User: Which surface of the target, a cyanobacterial DUF4258 domain-containing protein, does this nanobody cover?

Target: MQVRNIDPAWIEATLTHPDRIQPNADSQGNTHYRKQIANFGDRWLRVIVNPTVDPQNVITLFFDRRLKS

Starting nanobody: DVQLVESGGGSVQAGGSLRLSCAASGRTSGLVMMAWFRQAPGKEREFVVAIHWIVGTASYADSVKGRFTISVDNAKDTVYLQMNSLKPEDTAVYYCAALVFSRSRVGLIRYWGLGTQVTVSS

In silico complex, binder last:
């Protein structure tokens, strides 16, 4: 899967209207935003944001292979 | 494209309370979260709290958990920071920050307010 092929609208929807949000998901203070993308085979897009750092918020994103509880 | 105006700063004695406000205006579509940072003299700016604009889930720095509470009033495009049990080490300039997704840049842009002074004396 190539990151450059991810529609910016999907990224925006995942960040603003996530289906799942997990704050403090790791020791770095990252928040994981997940959304099921209906027009891409119902795959789960995960977007990772660190709210605790100065303005260099780096977006890390990928589709999950499999979402489990 | 987003303007942030803080208010509510001031001076209080240790143990006191203050409530900060940050009103957002301008192009708020794509707004993901609002946050407060603070900077004491001679120190680096540090994270205090963030809240998701729509969902309302909040994350707090360990140093303020249990004492500070953030909330959002989406009808007024405003976030509030209730600061209770204030300590001298909470003295700082408090900055409101907004995190906005830009489709054209495919990335996050952070906007800052000008800050509001909070002084806690013993």

Model: It covers a helical face from P8 to T16, the stretch from H17 to P23, strand residues Y33 and V49, and loop residues including P51, T52 and I59. Numbering is sequential along each chain, without an antibody scheme. Every structure and outcome here is a model's prediction rather than a measurement.

User: The first round is M33E in CDR1, where methionine rests on target P51. Should the variant bind worse than the starting design?

Model: No, it is predicted to bind better and becomes the current lead. The glutamate hydrogen-bonds to target Y33. A slender polar side chain probably suits the space beside that tyrosine's hydroxyl.

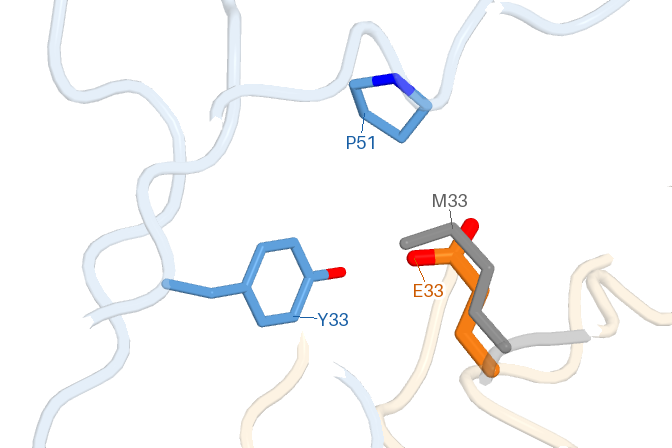
M33E with target Y33 and P51, showing the old side chain in gray, the new in orange and target residues in blue. Dashes in these pictures mark polar contacts in a single prediction; some don't hold up in repeat predictions, and the text doesn't count them.

User: In CDR2, I54 lies against target H17. Is I54R a downgrade?

Model: No, a predicted upgrade, and it is carried forward. Arginine lies along target T16 and H17 and hydrogen-bonds to the histidine, so its reach and polar tip likely both help.

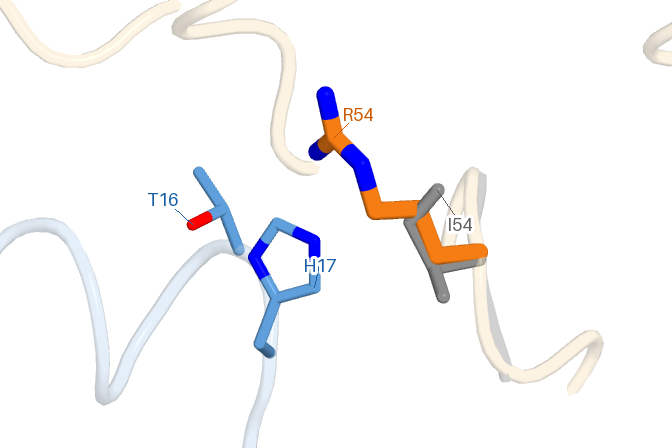
I54R with target T16 and H17.

User: Binder V32 touches target L15 and Y33, and R54 holds target T16 and H17. Does combining V32W with R54T gain affinity?

Model: No, predicted affinity falls sharply. Tryptophan adds contact with target T16 and V49, while threonine bonds to the T16 backbone but lets go of H17. Crowding or that lost grip could be responsible; the pair cannot be separated.

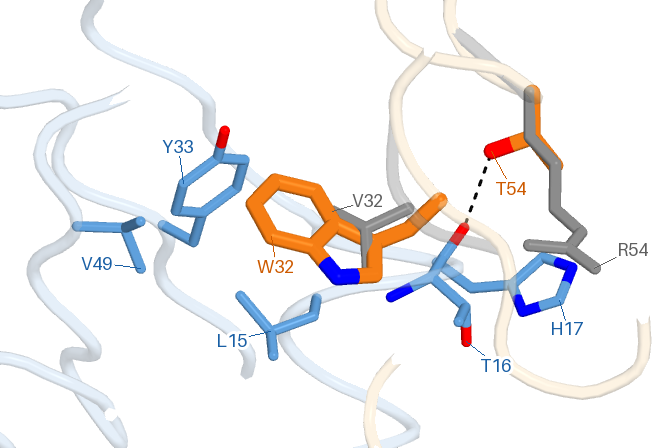
V32W and R54T with target L15, T16, H17, Y33 and V49.

User: F101 in CDR3 sits against target I11, E12, L15 and I59. Tag F101L as better, worse or a tie.

Model: Worse, by prediction. Leucine keeps only target E12, apparently too small to fill the hydrophobic patch. Binder R105 also takes over R103's salt bridge to that glutamate.

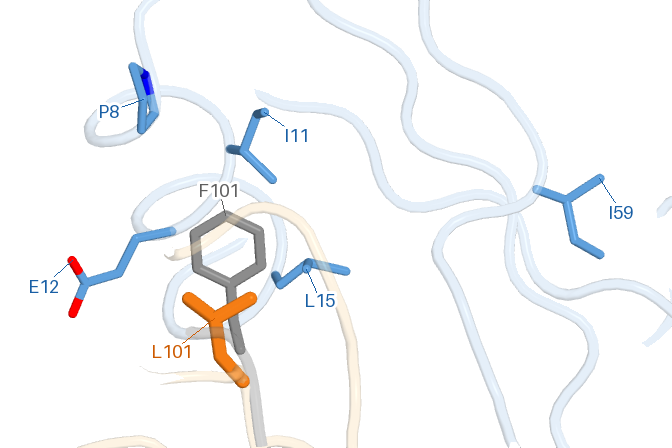
F101L with target I11, E12, L15 and I59.

User: In the current lead, binder E33 only grazes target Y33 and P51. Is E33Q a gain or a loss?

Model: Seemingly neither; the prediction is a wash, so glutamate stays. Glutamine makes the same faint contacts, suggesting that the charge is dispensable.

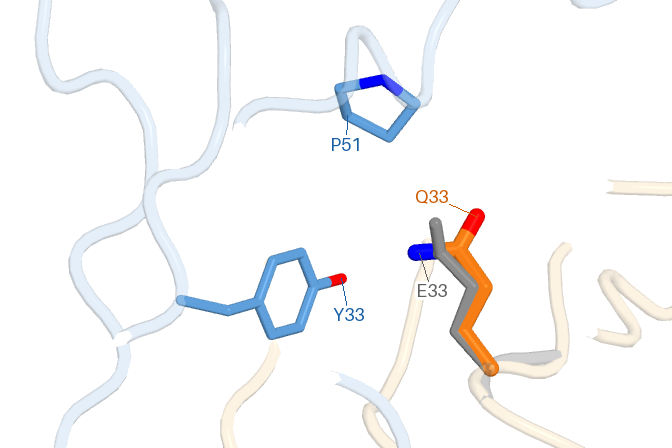
E33Q with target Y33 and P51.

User: I only have budget for improvements. L99 in CDR3 brushes target V49. Does L99W qualify?

Model: It doesn't; predicted binding goes down. Tryptophan merely skims target P51, and framework residues F37 and F47 lose target T52. The bulky ring may nudge the partners apart.

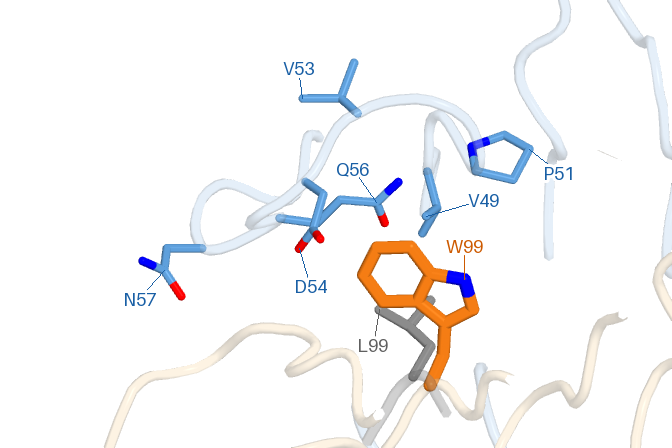
L99W with target V49 and P51.

User: V55 in CDR2 rests on target P18 and I21. Should V55F bind worse than the current lead?

Model: Yes, worse in the model. Phenylalanine keeps target I21 but loses P18, so compact valine probably fits between them more neatly.

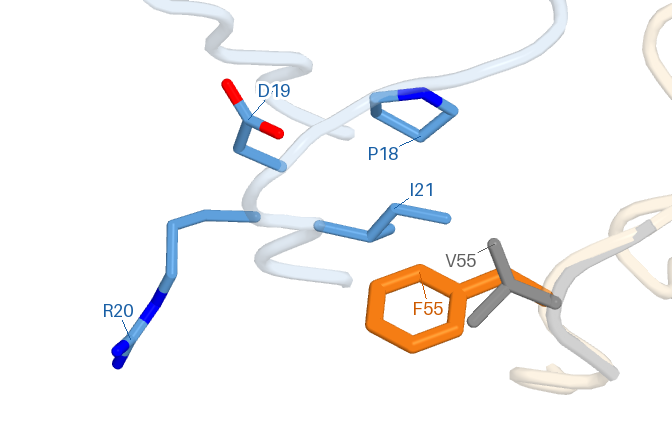
V55F with target P18 and I21.

User: L108 in CDR3 nestles against target V49 and I59. Would L108R be a downgrade?

Model: Yes, a large predicted one. The model cannot place this variant reliably, so its contacts are unknown. Pushing a charge against two hydrophobic side chains is a plausible cause.

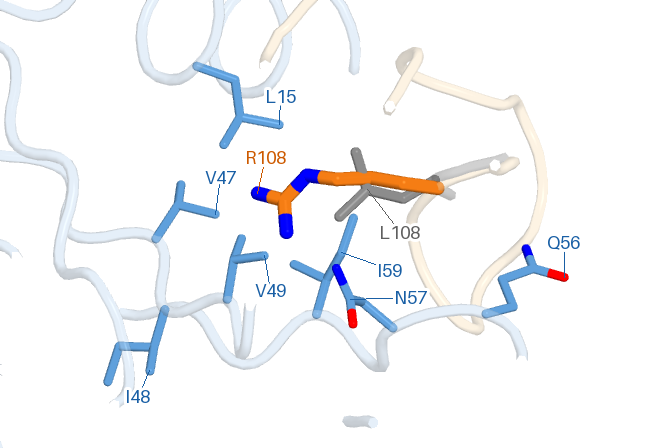
L108R, overlaid on the earlier design's pose, with target V49 and I59.

User: Binder L99 is just within reach of target V49, as G107 is of target I59. Do L99F and G107S together raise affinity?

Model: No, they lower the predicted affinity. Phenylalanine settles on target P51, and serine remains peripheral. The result echoes L99W, hinting that rings fit poorly there, though serine may contribute.

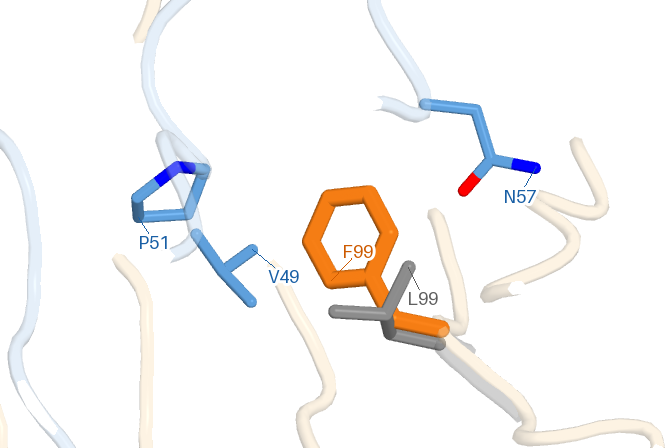
L99F with target V49 and P51.

User: H52 in CDR2 hydrogen-bonds to the target's L15 backbone and touches its T16, P18, I21 and Y33. R103 in CDR3 meets target A9 and forms a salt bridge with E12. How would you tag H52N plus R103P?

Model: Predicted to be far worse. Asparagine retains only target I21, and proline scarcely reaches target P8 and E12. Losing the histidine's network could be costly, as could stiffening CDR3, but this round isolates neither.

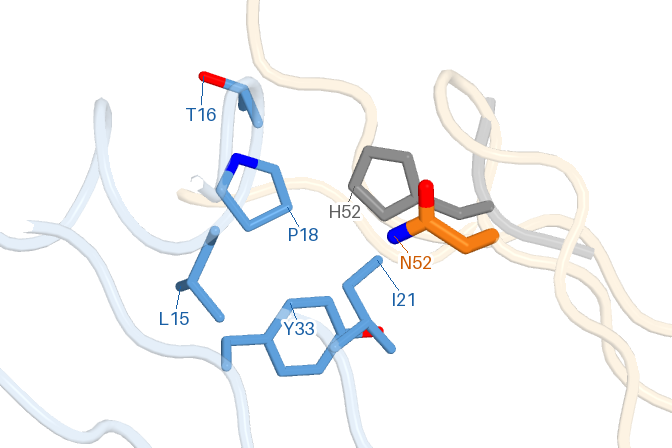
H52N with target L15, T16, P18, I21 and Y33.

User: Binder R54 lies along target T16 and hydrogen-bonds to H17. Is R54Y a gain or a loss?

Model: A loss, going by the prediction. Tyrosine touches both residues but lacks the hydrogen bond, as isoleucine did, which suggests that the bond matters.

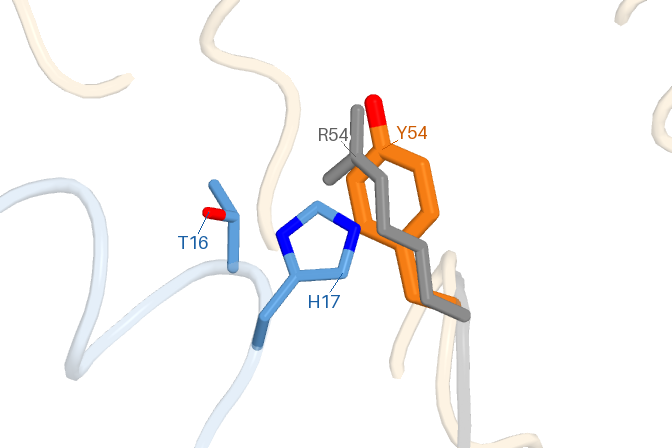
R54Y with target T16 and H17.

User: Binder E33 has only light contact with target Y33 and P51. Does E33Y earn a place in my budget?

Model: It doesn't; predicted binding drops steeply. The new tyrosine presses on both and hydrogen-bonds to target Y33, yet binder V32, T57 and L108 lose target Y33, I21 and I59, respectively. Its bulk seems to unseat other contacts.

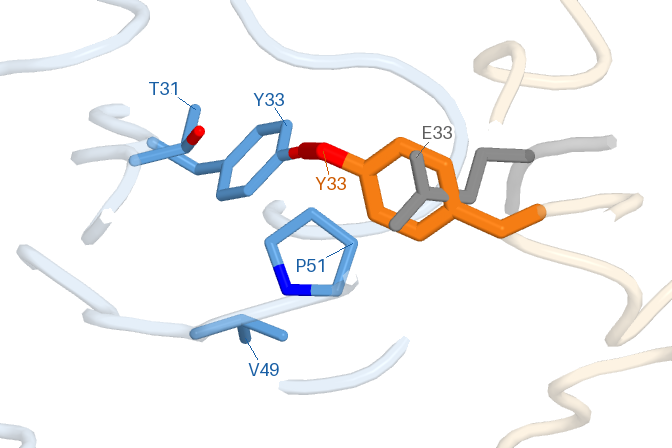
E33Y with target Y33 and P51.

User: Binder R103 touches target A9 and pairs with E12. Should R103S bind worse?

Model: No, about the same in the model, and arginine stays. Serine hardly reaches target E12, so the salt bridge appears optional, perhaps because water competes for it.

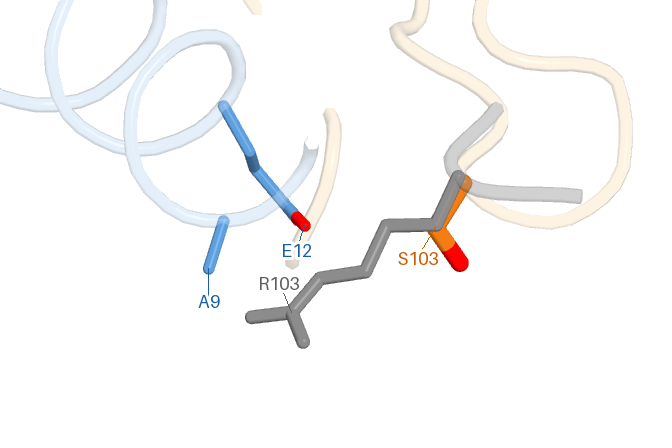
R103S with target A9 and E12.

User: R110 in CDR3 hydrogen-bonds to the target's P51 backbone. Does R110N count as a downgrade?

Model: Yes, a predicted downgrade. Asparagine only skirts target V53 through Q56, probably too short to make that bond. Framework F47 and W112 also lose target T52 and D54, respectively.

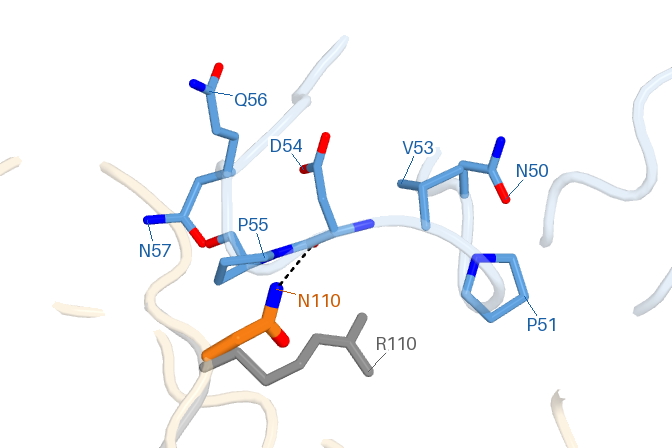
R110N with target P51, V53, D54 and Q56.

User: G30 in CDR1 grazes target E12 and T16, and G107 in CDR3 grazes target I59. Does G30N with G107E gain affinity?

Model: Yes, predicted affinity improves, and both substitutions join the current lead. Neither touches the target more than before, although binder L99 picks up target Q56. The contacts don't explain the gain. Replacing glycines might steady the loops, but neither substitution can be credited alone.

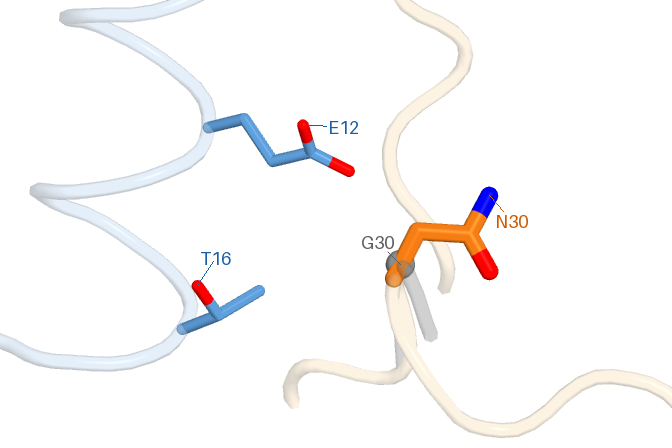
G30N with target E12 and T16.

User: A50 in CDR2 makes slight contact with target P51. Is A50F better, worse or a tie?

Model: A predicted tie, so alanine stays. The ring reaches target P23, T31 and P51, and binder S59 bonds to target N24, while binder L99 loses target Q56. There seems to be room here, but no net reward for filling it.

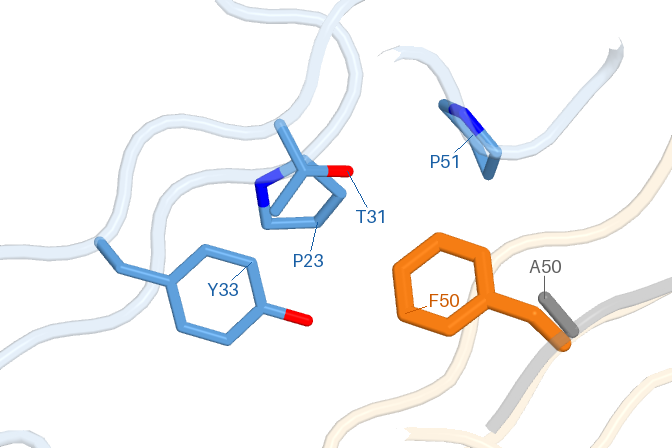
A50F with target P23, T31 and P51.

User: Binder F101 still covers target I11, E12, L15 and I59. Would F101W be a gain or a loss?

Model: A predicted loss. Tryptophan keeps the helix contacts but misses target I59. With leucine also worse, the patch appears sized for phenylalanine.

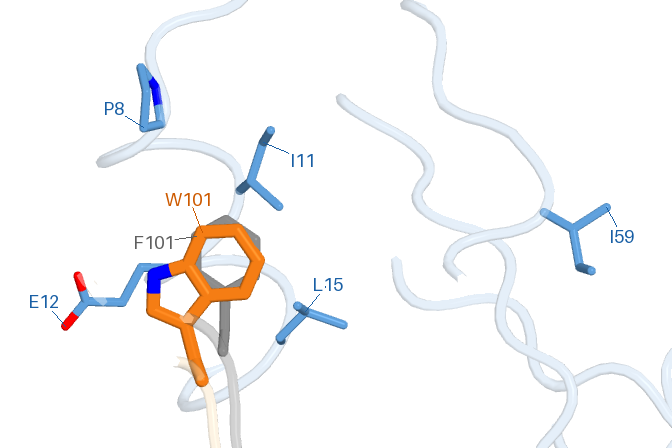
F101W with target I11, E12, L15 and I59.

User: T57 in CDR2 leans on target I21 and P23. Does T57S qualify for my budget?

Model: It doesn't; predicted binding is flat. Serine keeps target I21 and gives up P23, so threonine's methyl group probably adds little.

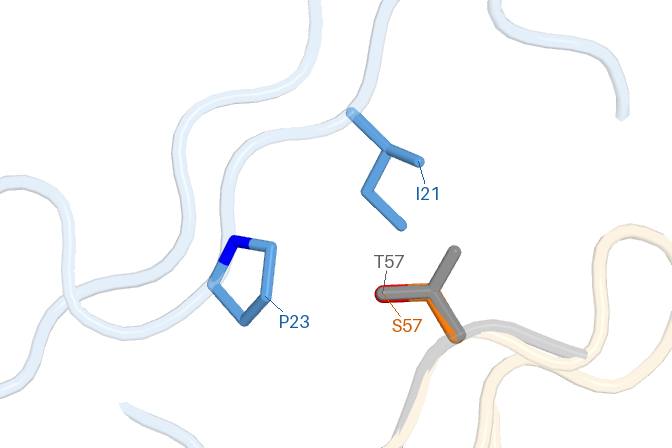
T57S with target I21 and P23.

User: Which design comes out best overall?

Model: The one carrying G30N, M33E, I54R and G107E. It is predicted to bind far better than the start, with moderate confidence in the modelled interface.

Final nanobody: DVQLVESGGGSVQAGGSLRLSCAASGRTSNLVEMAWFRQAPGKEREFVVAIHWRVGTASYADSVKGRFTISVDNAKDTVYLQMNSLKPEDTAVYYCAALVFSRSRVELIRYWGLGTQVTVSS

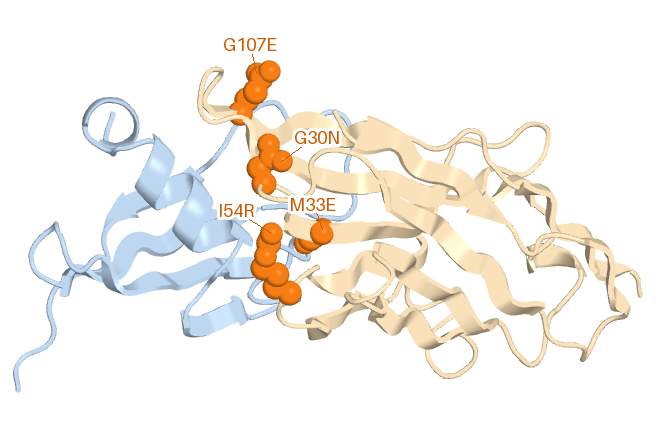
The final complex, with the target in pale blue, the binder in pale orange and side chains that differ from the start as orange spheres.

User: What does this target want from a binder?

Model: The predictions favor well-fitted hydrophobic side chains: phenylalanine at binder position 101 against target I11, L15 and I59, leucine at 108 against target V49 and I59, and valine at 55 against target P18.

They also favor long hydrogen-bond donors, with arginine at 54 for target H17 and at 110 for the target's P51 backbone. Position 33 suits glutamate or glutamine beside target Y33. Binder H52 looks central and N30 with E107 is favored as a pair, though none of these was changed alone. Positions 50, 57 and 103 tolerate some variation.

They disfavor a charge like arginine's at 108, a smaller or larger side chain at 101, and aromatic rings at 33, 54, 55 and 99. Extra bulk that adds local contact can cost contacts elsewhere.